# Side-chain requirements of a minibinder for a DUF4826 family protein

A binder at this site must cover nonpolar helical surface while accommodating the charged and polar groups around it, which are costly to strip of water without a partner. The target is a DUF4826 family protein from Gammaproteobacteria, possibly a single domain of it, and the binder has 94 residues. All structures and outcomes here are model predictions, untested by experiment.

Target sequence: MVLEPANNSTLTQSNQLNIDWTLLSEWEAEQLQLALSYCERHSWHVLAVSDEQTRTLEPALSVWQFTVNQHSTTKRIWLISGDLPTLSLPFKAAATAREALLAFSRQYLFLARQLKQAAQAENKQPSDEVKLRMQENVKAAADLLVLYHENELWLEE

Starting binder: QKRREELEALLRALESKDPKERERAVKRLADEVRPHVTDDDPFTDEEFDLAFPILEALVPYSMARKRGGGGFDFDDAEFQRFLDAFLRFFFIDD

Here is the predicted structure of the unmutated complex.
Amino acid sequence: MVLEPANNSTLTQSNQLNIDWTLLSEWEAEQLQLALSYCERHSWHVLAVSDEQTRTLEPALSVWQFTVNQHSTTKRIWLISGDLPTLSLPFKAAATAREALLAFSRQYLFLARQLKQAAQAENKQPSDEVKLRMQENVKAAADLLVLYHENELWLEE
Amino acid sequence: QKRREELEALLRALESKDPKERERAVKRLADEVRPHVTDDDPFTDEEFDLAFPILEALVPYSMARKRGGGGFDFDDAEFQRFLDAFLRFFFIDD
Repeated sequence: MVLEPANNSTLTQSNQLNIDWTLLSEWEAEQLQLALSYCERHSWHVLAVSDEQTRTLEPALSVWQFTVNQHSTTKRIWLISGDLPTLSLPFKAAATAREALLAFSRQYLFLARQLKQAAQAENKQPSDEVKLRMQENVKAAADLLVLYHENELWLEE
Repeated sequence: QKRREELEALLRALESKDPKERERAVKRLADEVRPHVTDDDPFTDEEFDLAFPILEALVPYSMARKRGGGGFDFDDAEFQRFLDAFLRFFFIDD
């Protein structure tokens, strides 16, 4: 066994949530692990996952609503993972998973704007890596808008 | 000021109910030479505030083309072309 990565900690955390891994697709399990790892890096201990507000749009992305604890403070967050950079927002950013996509779309575009404005403030051309990050964020914003406006995905709401 | 007014006009054209007006607006975004966003004349916060509404207006144009069986097509070539134009207009000049 070679696996001493954070994955072991992530697996233990998911087991304590009583998640039945045999009900998750391989892709869904990967997204949950990414989401739990993100929380661990932020020192958020996941206490609960909202079944009602968590939405998996396989194979594009998954939006999670977690209840987390950090230093005795309990809060709810939105978290997104998939073919896009993993990101979180406060619970108050959206009332539903569909509205969370819109909130995340705005946030991704804002991050791209921040990268551009930072380069302009220092009179520098963006590096190739910064350009890639701007492109990834803009693409994420656009992809989320496509999903947000696809009414067929949200007919049960 | 003049650039902000041009961006607002572009947004109104992209939001038009007339598909021909929307198509012309997309072409202007993709084809027109605009002032480069440079250190000497960067987009203001007010101008950047228009980027999200413009991006959102482009999505229905792309989605109105066609549906393959079973969903969304993030790799649609026309959608990628519009996204590249948007990126070059606001963020990156190749």

Binder helices 3 and 4 and the loop between them lie across target Leu109, Val138, Ala142, Leu145 and Val146, with Arg113, Lys116 and His149 at the margins. Every swap is in the binder and is made on, and compared with, the best design so far.

## 1. p.Phe74Leu + p.Leu83Val + p.Leu87Ile

This variant ranks higher than the start and is carried forward. Loop residue Leu74 retains phenylalanine's contacts with target Asp143, Val146 and Leu147. In helix 4, Val83 keeps target Ala142 but loses Lys139, while Ile87 still meets Gln135 and Val138. Compact aliphatic groups apparently suffice here, although no single swap can be credited.

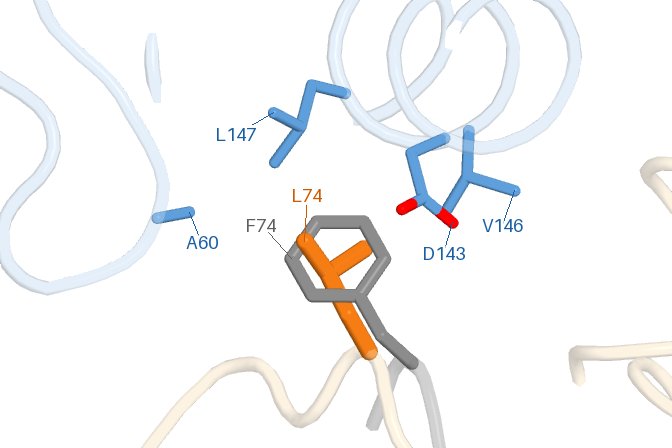
The p.Phe74Leu swap beside target Asp143, Val146 and Leu147, with the old side chain gray, the new one orange and target residues blue. Throughout, dashed lines are the polar contacts of just the one model drawn; only those that persist from model to model count as bonds in the text.

## 2. p.His36Leu + p.Phe43Asn + p.Gln80Ser

Predicted binding is much weaker, and no reliable complex emerges. Binder loop residues His36 and Phe43 have no persistent target contact, and Gln80 in helix 4 only grazes target Lys139 and Asp143. These contacts do not explain the drop.

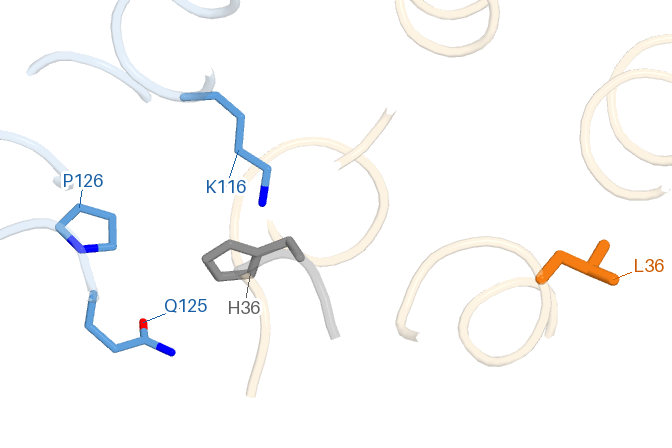
The p.His36Leu swap, overlaid on the earlier pose, near target Lys116, Gln125 and Pro126.

## 3. p.Leu55Glu

The variant ranks far lower, with its placement uncertain. Binder Leu55, in helix 3, rests against target Ala141, Ala142 and Leu145. None of these side chains can compensate a carboxylate, so the cost of burying one is a likely cause.

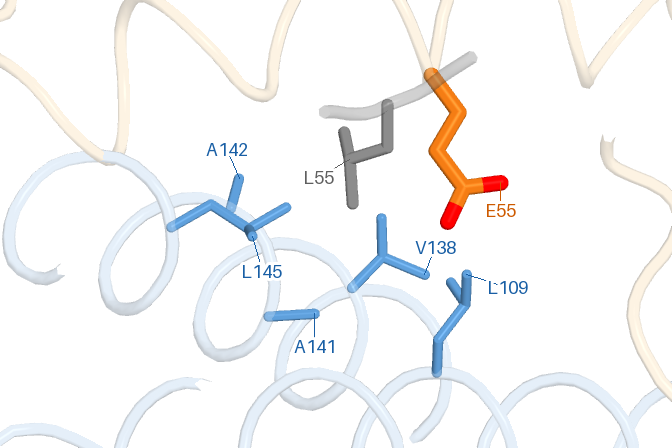
The p.Leu55Glu swap, overlaid on the earlier pose, near target Ala141, Ala142 and Leu145.

## 4. p.Phe79Trp

Predicted binding is essentially unchanged, and the swap is not kept. In helix 4, tryptophan covers target Ala142 and Val146 as phenylalanine does and adds a hydrogen bond to Asp143. That bond may merely replace one to water.

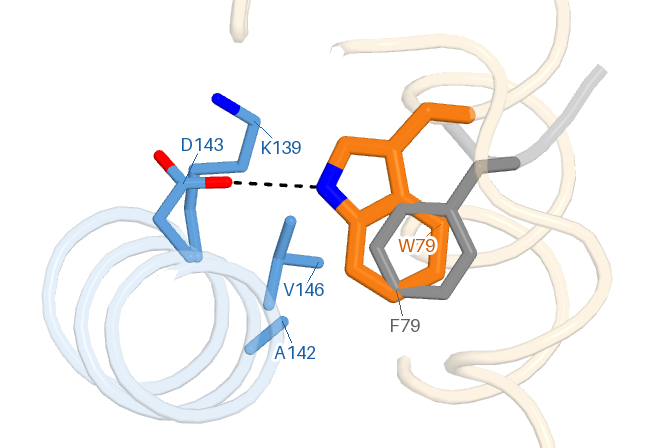
The p.Phe79Trp swap beside target Ala142, Asp143 and Val146.

## 5. p.Phe90Tyr

One added hydroxyl sends the ranking far lower and leaves no dependable pose. Binder Phe90, in helix 4, only brushes target Lys116, so its direct contacts cannot account for the effect. The ring may occupy a confined nonpolar space.

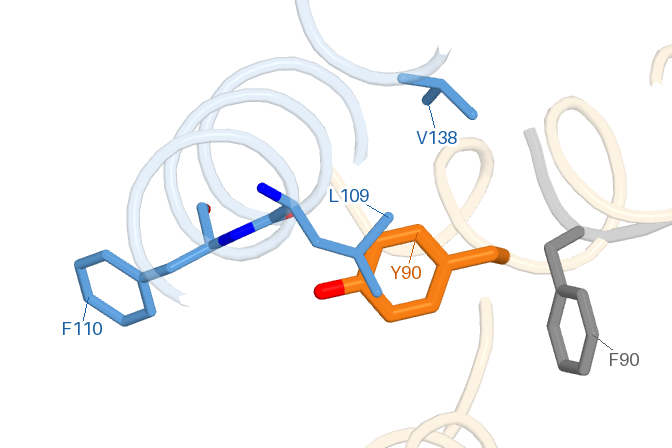
The p.Phe90Tyr swap, overlaid on the earlier pose, near target Leu109, Phe110 and Val138.

## 6. p.Asp45Glu + p.Phe52Ser + p.Val59Ala

Modelled binding weakens sharply, and the binder cannot be placed reliably. All three positions lie in helix 3. Asp45 forms a salt bridge to target Arg113 and a hydrogen bond to Gln117; Phe52 spans Leu102, Ser105, Arg106, Leu109 and Leu145; and Val59 meets Leu145, Val146 and His149. Glutamate preserves the charge, whereas serine and alanine remove nonpolar bulk, a plausible but unisolated cause.

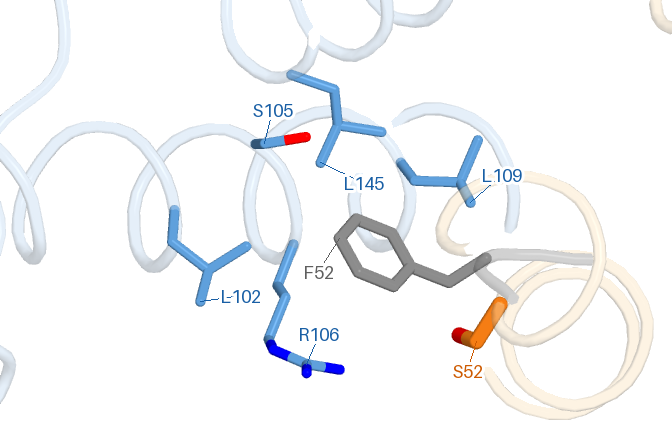
The p.Phe52Ser swap, overlaid on the earlier pose, near target Leu102, Arg106, Leu109 and Leu145.

## 7. p.Asp45Pro + p.Phe52Arg + p.Gln80Lys

This combination ranks far lower and yields no trustworthy complex. Proline removes the charge that pairs with target Arg113. Arg52 would bring positive charge among the target's leucines and beside Arg106, and Lys80 would lie near Lys139. Any of these could contribute.

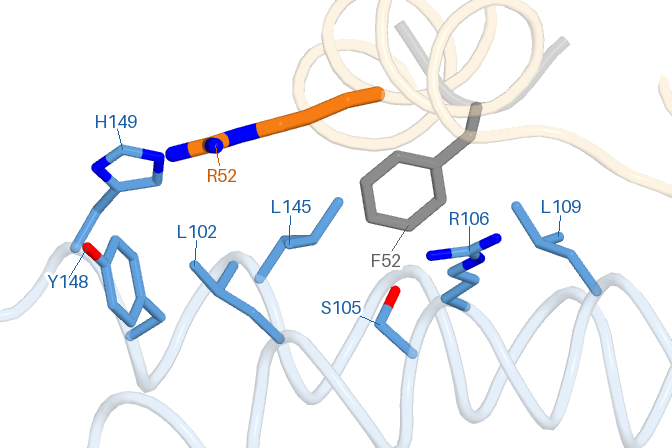
The p.Phe52Arg swap near target Leu102, Arg106, Leu109 and Leu145.

## 8. p.Phe52Val

Predicted binding is weaker. Valine keeps only target Leu109, giving up Leu102, Ser105, Arg106 and Leu145, and a new salt bridge from binder Asp93 to target Lys116 does not make up the difference. This isolated swap suggests that position 52 needs breadth as well as hydrophobicity.

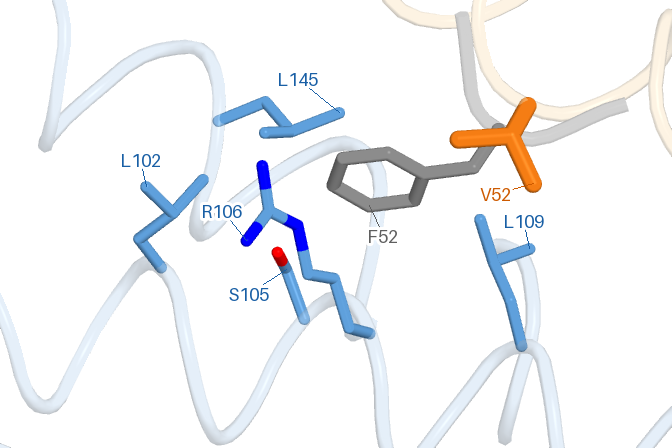
The p.Phe52Val swap beside target Leu102, Ser105, Arg106, Leu109 and Leu145.

## 9. p.Phe72Val

The ranking stays about level, so Phe72 remains. In this loop position, valine retains target Leu147, loses Val146 and Glu150, and picks up Leu153. At the edge of the interface, a smaller nonpolar group seems able to find equivalent contacts.

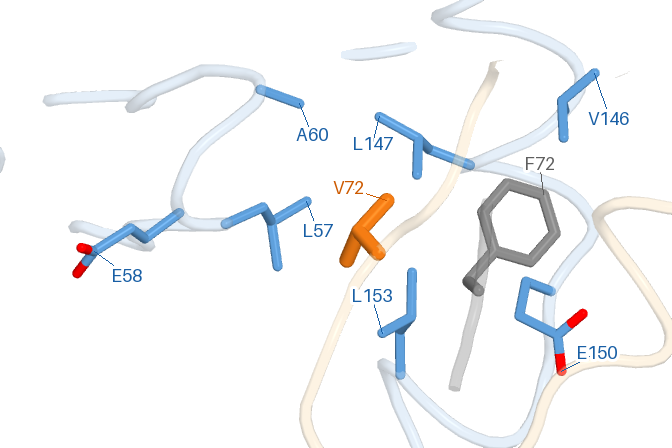
The p.Phe72Val swap near target Val146, Leu147, Glu150 and Leu153.

## 10. p.Asp45Asn + p.Leu55Met + p.Glu56Gln

Predicted binding hardly changes, and these helix 3 swaps are set aside. Asn45 loses the salt bridge but hydrogen-bonds to target Arg113 and Gln117. Met55 preserves leucine's nonpolar contacts, while Gln56 keeps target Leu145 but loses the hydrogen bond to His149. Neither negative charge appears essential in this combination, though opposing effects could cancel.

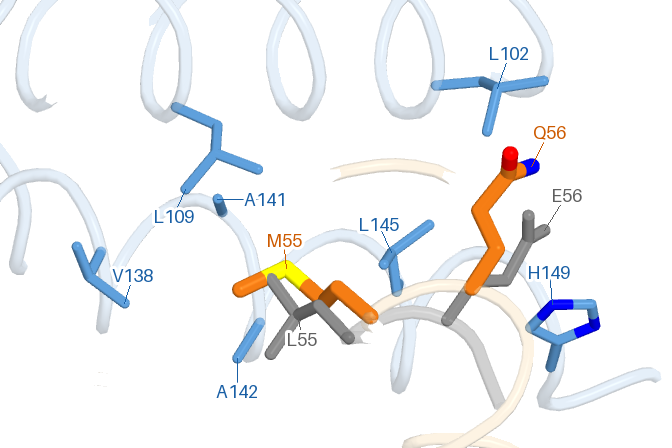
The p.Leu55Met + p.Glu56Gln swaps near target Ala141, Ala142, Leu145 and His149.

## 11. p.Asp39Ala + p.Asp49Pro + p.Phe91Tyr

The variant ranks much lower, without a credible pose. Loop residue Asp39 scarcely reaches target Gln120, but Asp49 forms a salt bridge with Arg113, and proline both removes it and may distort helix 3. Phe91, in helix 4, nestles among target Leu109, Ala112, Arg113, Met134 and Val138, where a hydroxyl may fit poorly. These effects cannot be separated.

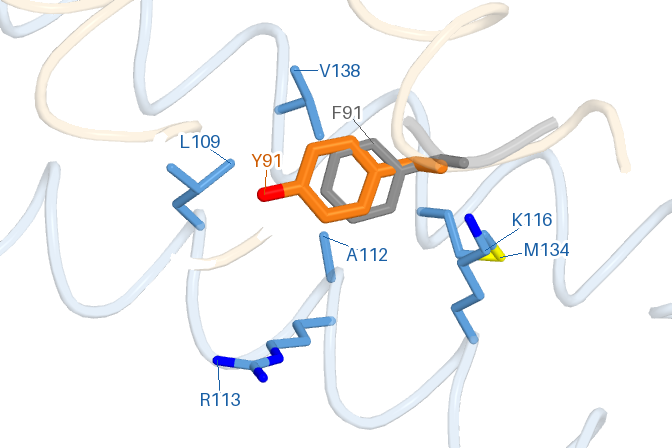
The p.Phe91Tyr swap near target Leu109, Ala112, Arg113, Met134 and Val138.

## 12. p.Val37Ile + p.Leu55Gln + p.Phe91Glu

Predicted binding is far weaker, and the binder adopts another pose. Loop position 37 loses its marginal contact with target Lys116. Gln55 keeps target Leu145 but exchanges Ala141 and Ala142 for Leu109, and Glu91 holds none of phenylalanine's contacts. Placing polar groups at two nonpolar anchors probably disfavors the original arrangement.

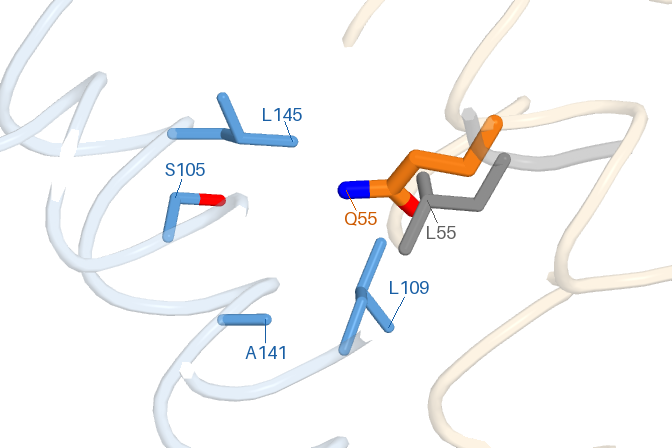
The p.Leu55Gln swap, with the earlier binder overlaid on the variant's pose, near target Leu109, Ala141 and Leu145.

## 13. p.Phe90Leu

With leucine here, the design ranks far lower and its pose is unresolved. Phe90's faint contact with target Lys116 again offers no explanation. Since both tyrosine and leucine fare poorly, its exact shape may matter, perhaps by supporting neighboring binder residues Phe86 and Phe91.

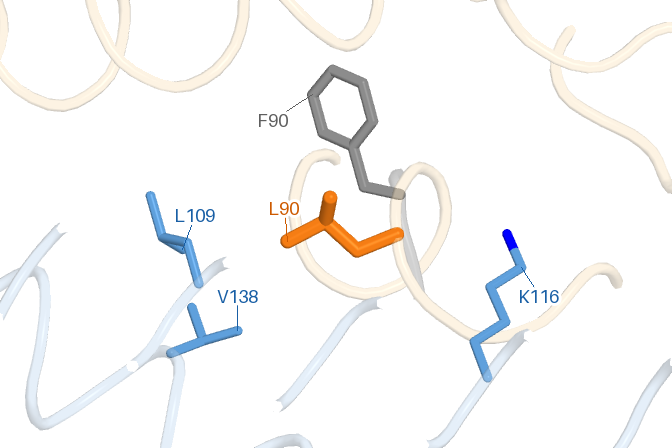
The p.Phe90Leu swap near target Leu109, Lys116 and Val138.

## 14. p.Pro60Ile

Predicted binding is stronger, and this variant becomes the best design so far. Pro60 in helix 3 has no lasting target contact, whereas isoleucine lies against target His149. Binder Met63 gains target Val146 and His149, Val59 trades His149 for Ala142, and Phe72 loses Leu147 and Glu150. The benefit may come from covering the histidine ring, from restoring a backbone NH to the helix, or both.

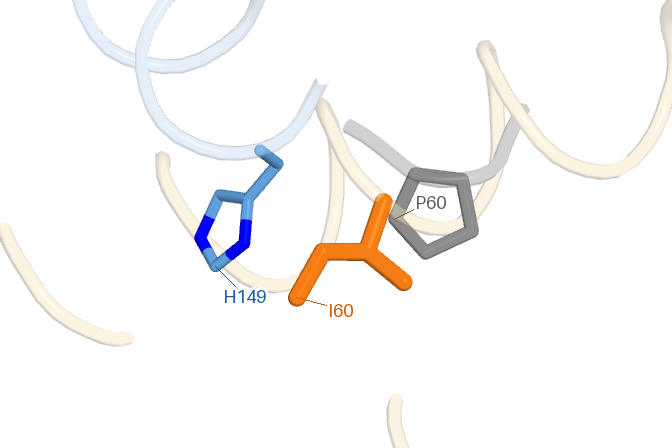
The p.Pro60Ile swap beside target His149.

## 15. p.Phe43Ile

The ranking falls far lower, and the swap is discarded. Phe43 makes no stable target contact, while Ile43 meets target Gln135 in an altered pose. Contacts alone do not explain the loss. Variant 2 also replaces this ring and ranks far lower, consistent with a role in organizing the binder's own structure.

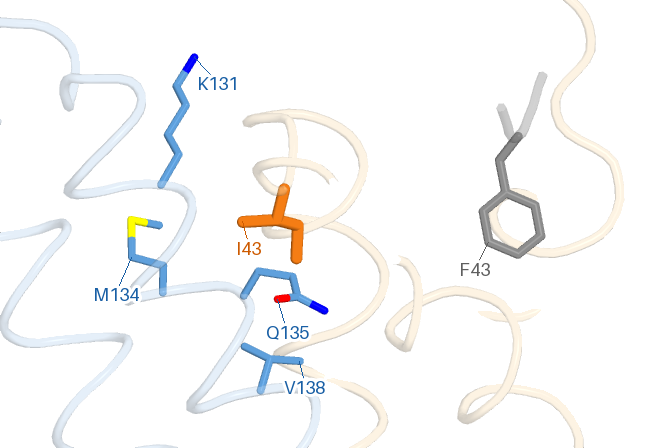
The p.Phe43Ile swap, with the earlier binder overlaid on the variant's pose, near target Met134, Gln135 and Val138.

## What the predictions favor

The best design overall is variant 14, carrying p.Pro60Ile + p.Phe74Leu + p.Leu83Val + p.Leu87Ile. It ranks far higher than the start, and its interface is predicted with confidence.

Final binder: QKRREELEALLRALESKDPKERERAVKRLADEVRPHVTDDDPFTDEEFDLAFPILEALVIYSMARKRGGGGFDLDDAEFQRFVDAFIRFFFIDD

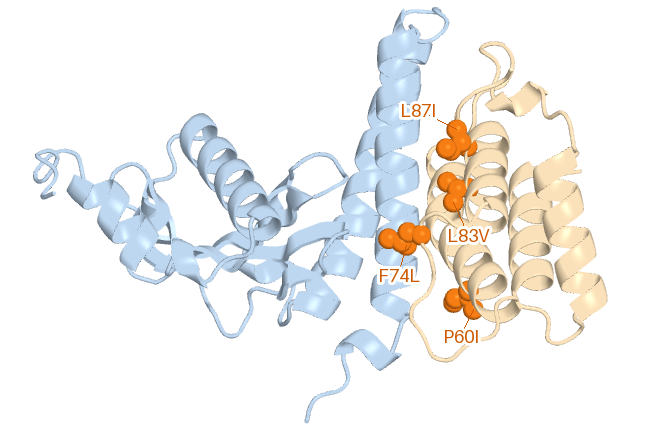
The final complex, with the target pale blue, the binder pale orange and side chains differing from the start as orange spheres.

The predictions favor a broad aromatic ring at binder position 52, across target Leu102, Leu109 and Leu145, and leucine or methionine at 55, over Ala141 and Ala142. Phe91 also appears central, although it is never changed alone. Binder Phe86 and Val59 extend the nonpolar surface, and isoleucine is preferred to proline at 60, beside target His149.

The margins are more permissive. Position 72 accepts phenylalanine or valine, 79 accepts phenylalanine or tryptophan, and Leu74, Val83 and Ile87 serve well together. Near target Arg113 and Gln117, the models favor hydrogen-bond acceptors, with Asp45 and Asp49 supplying salt bridges, though Asn45 is tolerated in combination.

The changes to avoid are shrinking Phe52, placing charge at 55, and probably adding polarity at 52 or 91 or proline at 45 or 49. The predictions also favor retaining Phe43 and Phe90, whose importance their target contacts do not reveal.